Target, a MIP18 family-like domain-containing protein from Spirochaetota (possibly just one domain of it): MDPEIKRRIDAALSRVKEPQSELPIVDLGLIHNINVNEIEKRIRLVLGIGTWRFQCPACSAINGVLKESITRRLREEFQAEFPDFAIEIE

Starting nanobody (VHH): QVQLQESGGGLVQAGGSLRLSCAASGRTFSTRSVGWYRQAPGKEREFVATIINDGDTAYADSVKGRFTISRDNAKNTVYLQMNSLKPEDTAVYYCAAWRPRSVGDDDDDGPLKVYWGQGTQVTVSS

Modelled complex:
């Protein structure tokens, strides 16, 4: 992976905070998986929020309303940083 | 690989205090986020407290002001100080550790890996 793309993704992720604690979502374990396709210009983010409480360390503290808020913030940050990429958040 | 072992649980009267410990073996604890969770009989596991890599903390509303999470990197151990204990705090307490997610991590590019301890029982009598 292009080191510059990696740096930009990591920076964008660090700017998304969980609204109640204001801690970065990456530090809270809320990002389950990240897939980057540089050729097809696609970034897929899989969140650990929802029914998988025992697989997501902070899931019991975050409900579906917070998941929608975090998803919106992630889309905003990644669309601004990667306007030529398709951003998929699950 | 990280192996976690909780200790410090037991029986305590309401209003009392306990300190739980989560000791890690294998890889260092110092670059990982650590959380405490609990599960009461017939209930789902719930978040209690976390300490992230830089030392910032977050707590469930039900324990704020009574519980304190802390880390001792020299001992590779995380603590949960529980004060003003109530019968509703009765549960099995689990610690968990994970690395903050980063793209292109050389160790593992798969899903977030969470390491869980075996649990320690806390019983608060009235």
């Amino acid at each position: 992976m292009d080191p510059e793309i990696k740096r930009r993704i990591d920076a964008a992720l660090s700017r998304v905070k969980e609204p109640q604690s204001e801690l970065p979502i990456v530090d809270l374990g809320l990002i389950h998986n990240i897939n980057v396709n540089e050729i097809e210009k696609r970034i897929r983010l899989v969140l650990g929020i929802g029914t998988w409480r025992f697989q997501c360390p902070a899931c019991s503290a975050i409900n579906g309303v917070l998941k929608e808020s975090i998803t919106r913030r992630l889309r905003e940050e990644f669309q601004a940083e990667f306007p030529d990429f398709a951003i998929e958040i699950e | 690989q990280v192996q976690l072992q909780e200790s410090g649980g037991g029986l305590v009267q309401a209003g009392g205090s306990l300190r739980l410990s989560c000791a890690a073996s294998g890889r260092t604890f110092s670059t990982r986020s650590v959380g405490w969770y609990r599960q009461a009989p017939g209930k789902e596991r719930e978040f209690v407290a976390t300490i992230i890599n830089d030392g910032d903390t977050a707590y469930a509303d039900s324990v704020k002001g009574r519980f304190t999470i802390s880390r001792d990197n020299a001992k590779n151990t995380v603590y949960l100080q529980m004060n003003s204990l109530k019968p509703e705090d009765t549960a099995v307490y689990y610690c968990a550790a994970w690395r903050p997610r980063s793209v292109g991590d050389d160790d593992d590019d798969g899903p977030l890996k969470v390491y869980w301890g075996q649990g320690t029982q806390v019983t608060v009598s009235s």

Numbering is sequential along each chain, with no antibody scheme applied. The nanobody's CDR3 reaches from the target helix carrying K6 and D10, across the target strand at H32 to I34, to target P57. CDR1 and CDR2 meet the target around L23 and D27, while binder framework residues Y37 and F47 cover target P57, S60 and A61. All structures and binding effects here are model predictions, so experiments might show something different.

## Round 1: P111->G

P111->G in CDR3 ranks far worse than the starting design. The proline rests against target H32, whereas the glycine variant cannot be placed reliably. Losing the rigid ring may leave this version of the loop too loose.

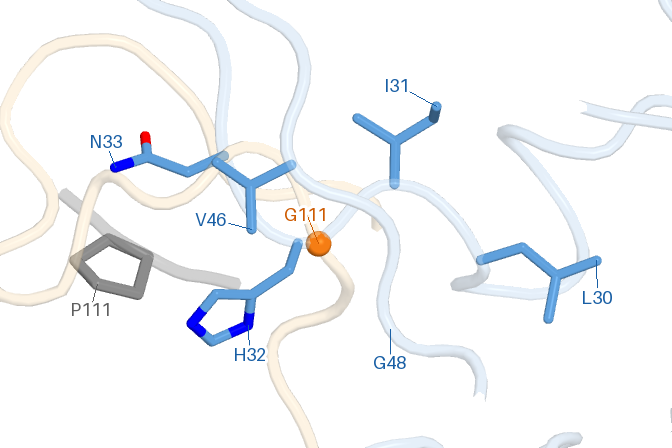
P111->G laid onto the earlier pose near target H32 and N33, with the old side chain gray, the new one orange and target residues blue. The close-ups each come from a single predicted structure, whose polar contacts are dashed; the text counts only contacts that most of the models share.

## Round 2: D56->R

D56->R in CDR2 is predicted to be beneficial and becomes the running best. Both side chains lie against target L23, and elsewhere binder R101 gains contact with target V26. Target E22 is nearby, so a positive charge plausibly suits this spot, although no salt bridge appears.

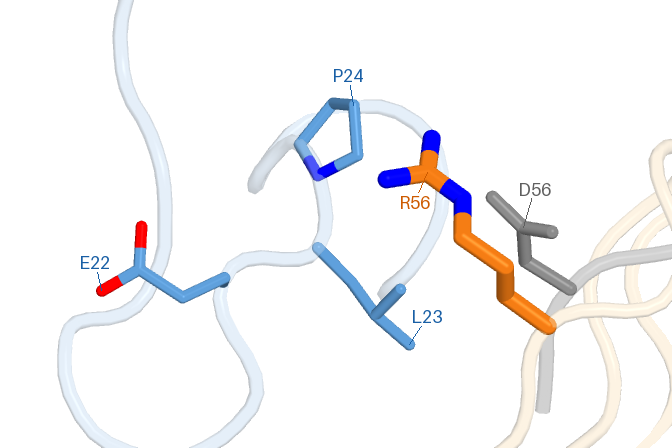
D56->R beside target E22, L23 and P24.

## Round 3: R56->E

R56->E underperforms the running best in silico, so R56 stays. Glutamate keeps the contact with target L23, which therefore cannot explain the difference. Both acids rank below arginine, supporting the idea that charge matters near target E22.

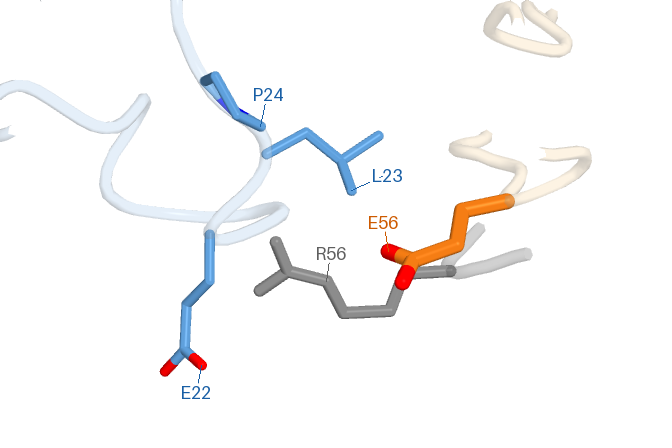
R56->E beside target E22, L23 and P24.

## Round 4: S102->T

S102->T in CDR3 is predicted to be neutral and is not kept. Serine hydrogen-bonds to target K6 and D10, while threonine only grazes D10. Those side-chain bonds seem dispensable in this design.

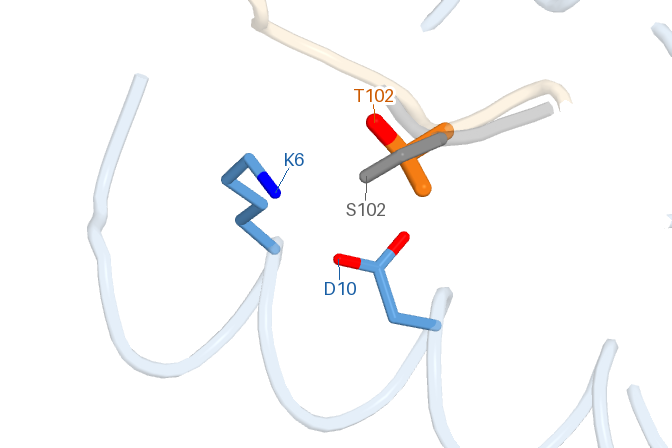
S102->T with target K6 and D10.

## Round 5: W98->A

W98->A in CDR3 makes a far poorer predicted binder than the running best. Tryptophan hydrogen-bonds to the backbone of target D27 and spreads its rings over target L28, G29 and P57. Alanine can do neither job, and no dependable pose emerges, suggesting that W98 is an anchor bridging two parts of the site.

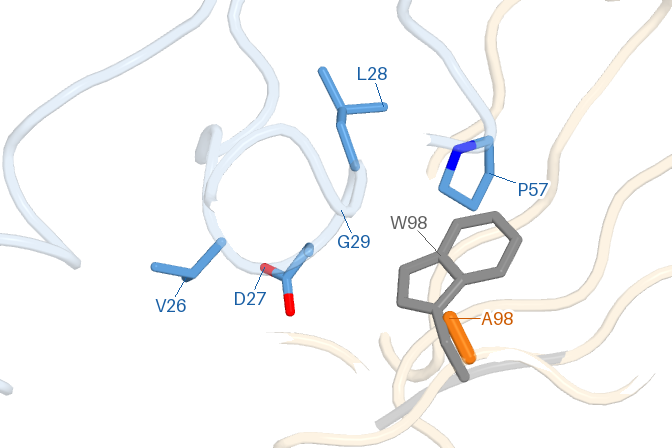
W98->A laid onto the earlier pose, with target D27, L28, G29 and P57.

## Round 6: V114->T

V114->T, late in CDR3, is predicted to be strongly deleterious. Valine sits against target P57, and with threonine the binding mode becomes uncertain. The two are nearly the same shape, so the likely problem is a hydroxyl where the interface prefers a methyl.

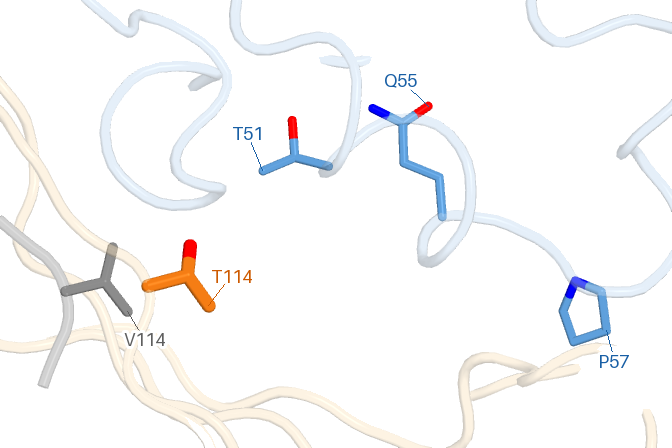
V114->T near target T51, Q55 and P57.

## Round 7: S102->N

S102->N ranks level with the running best, and serine stays. The hydrogen bonds to target K6 and D10 give way to glancing contacts with target D10, V26 and D27. Binder P111 picks up target N33 while binder R101 loses target V26, changes that may offset each other.

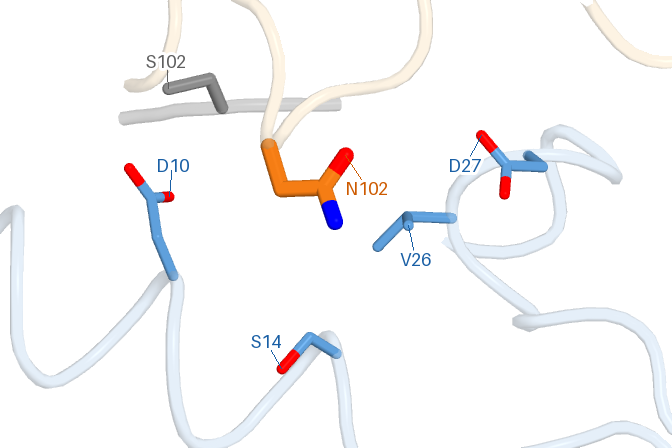
S102->N near target D10, V26 and D27, with the old binder laid onto the new pose.

## Round 8: R101->F

R101->F in CDR3 outperforms the running best in silico and is carried forward with R56. Arginine contacts target V26, I31 and I34 and hydrogen-bonds to target N33. Phenylalanine lies against all of these, reaches target L13 and adds a backbone-to-backbone hydrogen bond with target V26.

An aromatic ring probably suits this largely aliphatic patch better than a charged group does. The gain comes despite losing both the bond to target N33 and the contact between binder P100 and target D27.

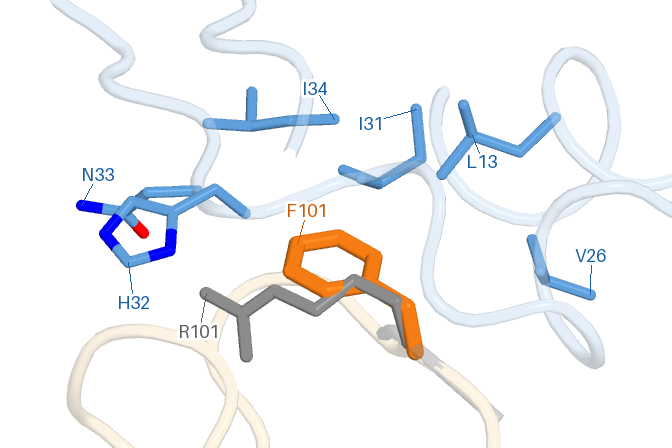
R101->F among target L13, V26, I31, N33 and I34.

## Round 9: A58->L

A58->L in CDR2 is predicted to be harmless but is not adopted. Alanine brushes target S21 and L23, and leucine adds only a similarly faint touch on target L28. The extra bulk apparently finds little to grip.

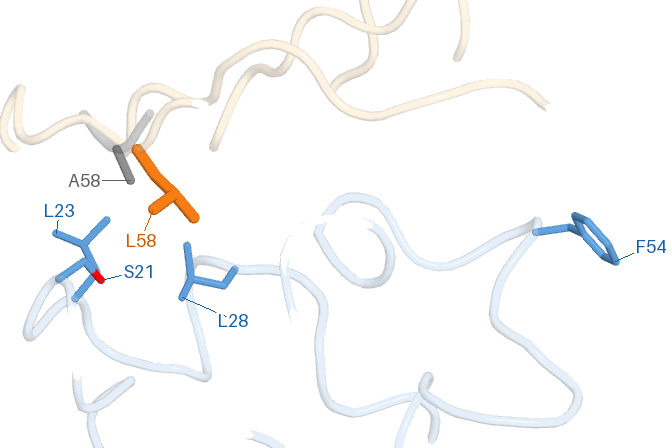
A58->L near target S21, L23, L28 and F54.

## Round 10: G104->E

With G104->E in CDR3, the design ranks worse than the running best. Glycine has no consistent target contact, and glutamate merely skims target K6. The neighbours suffer, however: binder S102 loses its hydrogen bonds to target K6 and D10, and binder V103 loses its backbone bond to D10. The turn may need glycine's flexibility, or the acid may sit too near target D10.

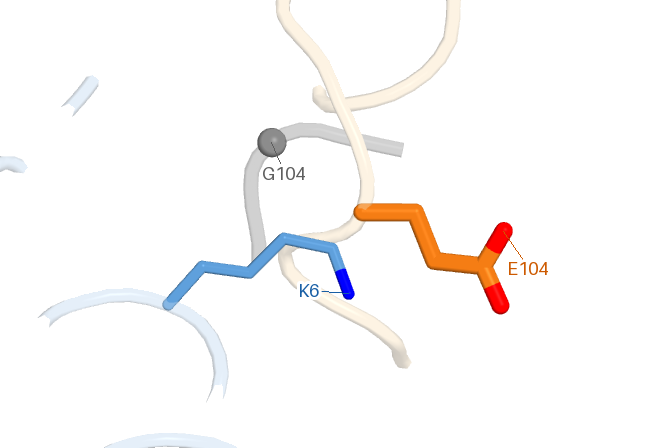
G104->E beside target K6.

## Round 11: A58->D

A58->D is predicted to be neutral, so alanine remains. Aspartate makes firmer contact with target S21 but brings its negative charge close to target E18. The benefit and the cost may roughly cancel.

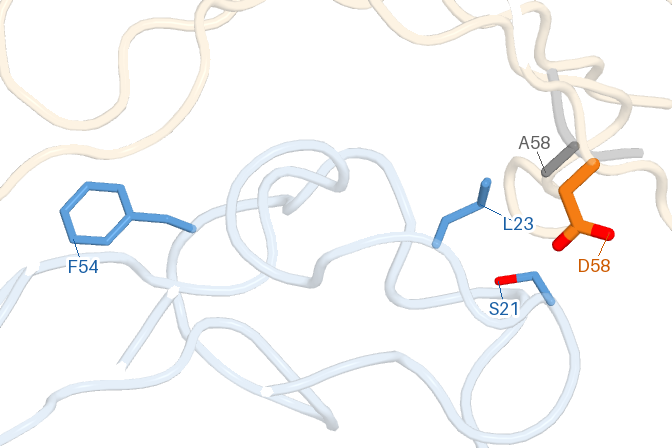
A58->D near target S21, L23 and F54.

## Round 12: S102->E

S102->E is predicted to be harmful. Serine's hydrogen bonds to target K6 and D10 fade to marginal contacts, and binder V103 loses its backbone bond to D10. Since threonine and asparagine give up the serine bonds without penalty, the negative charge and disturbed backbone are likelier causes.

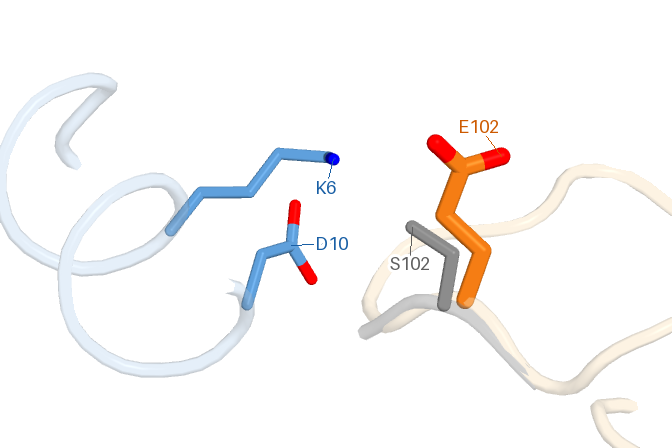
S102->E with target K6 and D10.

## Round 13: I52->H

I52->H in CDR2 ranks far worse than the running best. Isoleucine nestles against target L23 and D27, while the histidine variant finds no convincing placement. A flat, polar ring is presumably a poor substitute for a branched hydrocarbon beside that leucine.

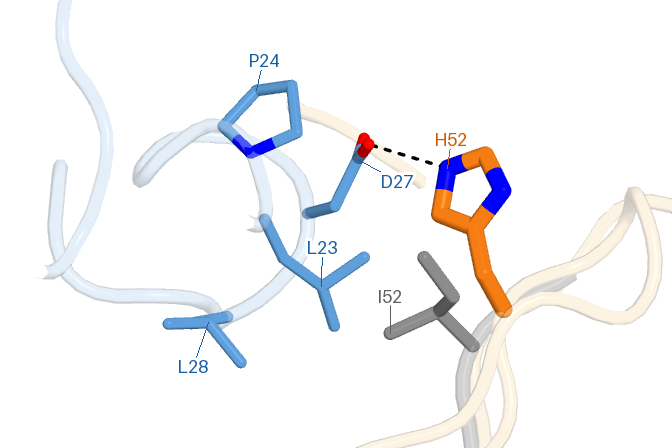
I52->H among target L23, P24, D27 and L28.

## Round 14: V103->N

V103->N in CDR3 underperforms in silico by a wide margin. Valine tucks against target M1, K6, I9 and I34, and its backbone hydrogen-bonds to target K6 and D10. Asparagine holds no lasting contact, and binder S102 loses its bond to target D10, although binder P100 regains target D27. This mostly nonpolar niche probably cannot repay the cost of stripping water from an amide.

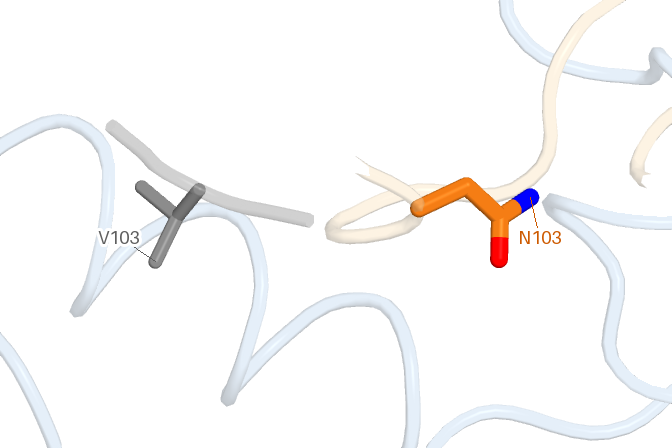
V103->N with the old binder laid onto the new pose and no target residue close enough to draw.

## Round 15: V103->K

V103->K also gives a far poorer predicted binder. Lysine leaves valine's niche for a salt bridge with target D27, and the pose shifts. Binder P100 gains target V26 and D27, and binder P111 gains target N33, but binder F101 loses its hold on target L13 and V26. The new contacts apparently cannot replace the hydrophobic anchoring, so valine stays.

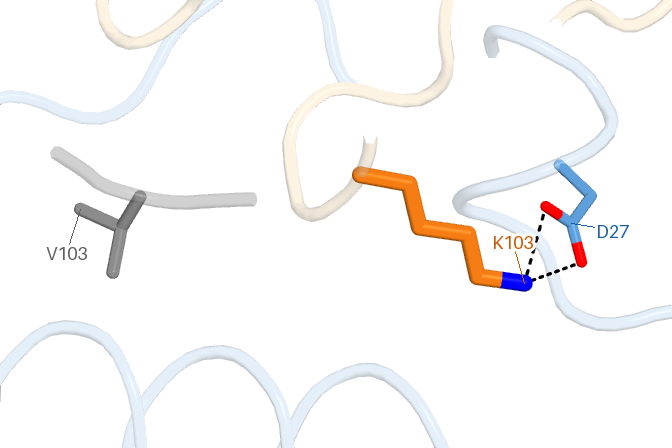
V103->K with target D27, the old binder laid onto the new pose.

## Round 16: S102->D

S102->D is predicted to be deleterious. Aspartate trades serine's hydrogen bonds for a salt bridge with target K6, but sits close to the like charge of target D10. Binder V103 loses its packing against K6 and its backbone bond to D10. Both acids at position 102 disturb that bond, which points to repulsion from D10.

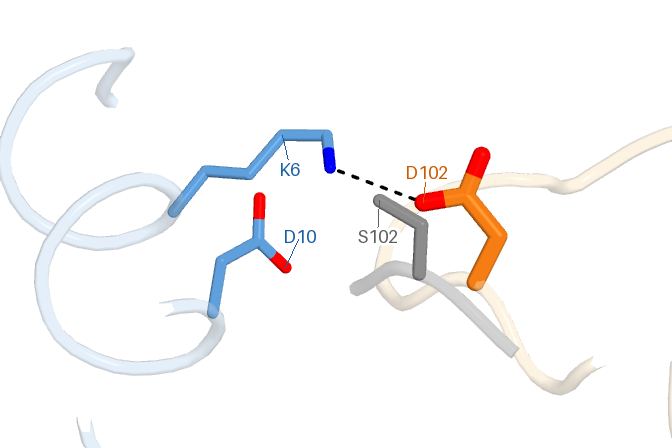
S102->D with target K6 and D10.

## Round 17: P111->G

P111->G, now made alongside R56 and F101, is predicted to be helpful and becomes the running best. Proline's contact with target H32 dwindles to light touches on H32 and target N33, while the backbone of binder G110 gains a hydrogen bond to H32.

The same edit ranks far worse in round 1, so context matters. Perhaps a loop anchored by F101 can use the extra freedom to settle against the strand, but no variant separates the roles of F101 and R56 in this reversal.

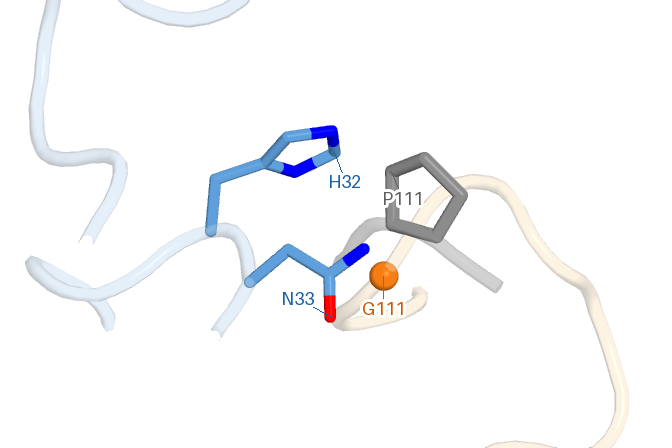
P111->G beside target H32 and N33.

## Round 18: G110->R

G110->R in CDR3 ranks worse than the new running best. Glycine's backbone bond to target H32 disappears, and arginine only skims that residue. A new backbone bond from binder D108 to target N33 does not appear to compensate. Bonding to H32 may require a conformation that glycine adopts more easily.

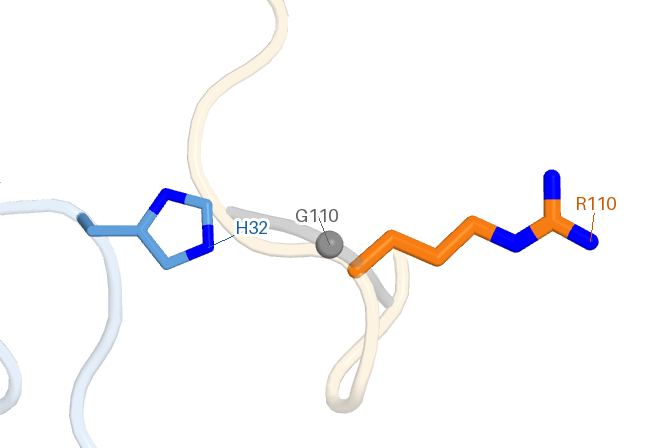
G110->R beside target H32.

## Round 19: A58->M

A58->M underperforms the running best in silico. Where alanine has faint contacts with target S21 and L23, methionine presses against target S21 and L28. The contacts do not explain the drop, particularly as leucine and aspartate are tolerated.

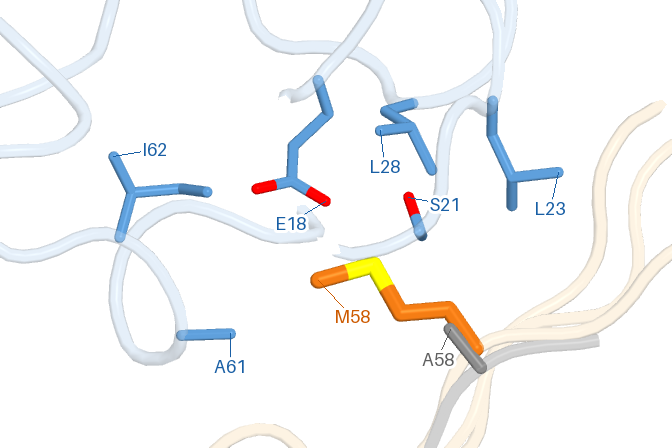
A58->M among target E18, S21, L23 and L28.

## The final design and what the target wants

The overall best carries D56->R, R101->F and P111->G. It ranks far better than the start, and its interface is predicted with confidence.

Final sequence: QVQLQESGGGLVQAGGSLRLSCAASGRTFSTRSVGWYRQAPGKEREFVATIINDGRTAYADSVKGRFTISRDNAKNTVYLQMNSLKPEDTAVYYCAAWRPFSVGDDDDDGGLKVYWGQGTQVTVSS

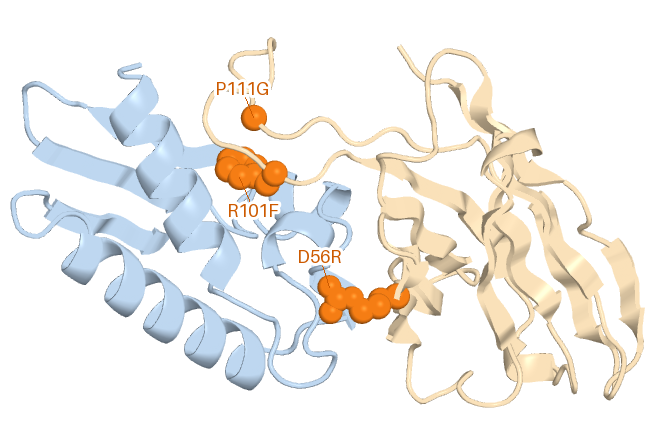
The final complex, with the target pale blue, the binder pale orange and the side chains that differ from the start as orange spheres.

The predictions favor a set of hydrophobic anchors on the binder. W98 spans target L28, G29 and P57, F101 covers the patch around target L13, V26 and I31, and V103 fits beside target I9 and I34. Binder I52 and V114 supply branched nonpolar side chains against target L23 and P57. Trimming W98 to alanine, or putting the polar residues tried at 52, 103 and 114, carries a large predicted cost.

Around those anchors, the predictions favor arginine over an acid at binder position 56, a small uncharged polar residue at 102, and glycine at 104 and 110, preserving the loop's backbone bonds to target D10 and H32. Glycine at 111 is favored with R56 and F101 present, but not in the starting design. Alanine is enough at 58, where methionine is best avoided. Acids at 102 and 104 are also disfavored: target K6 offers a tempting partner, but target D10 lies just one helical turn away.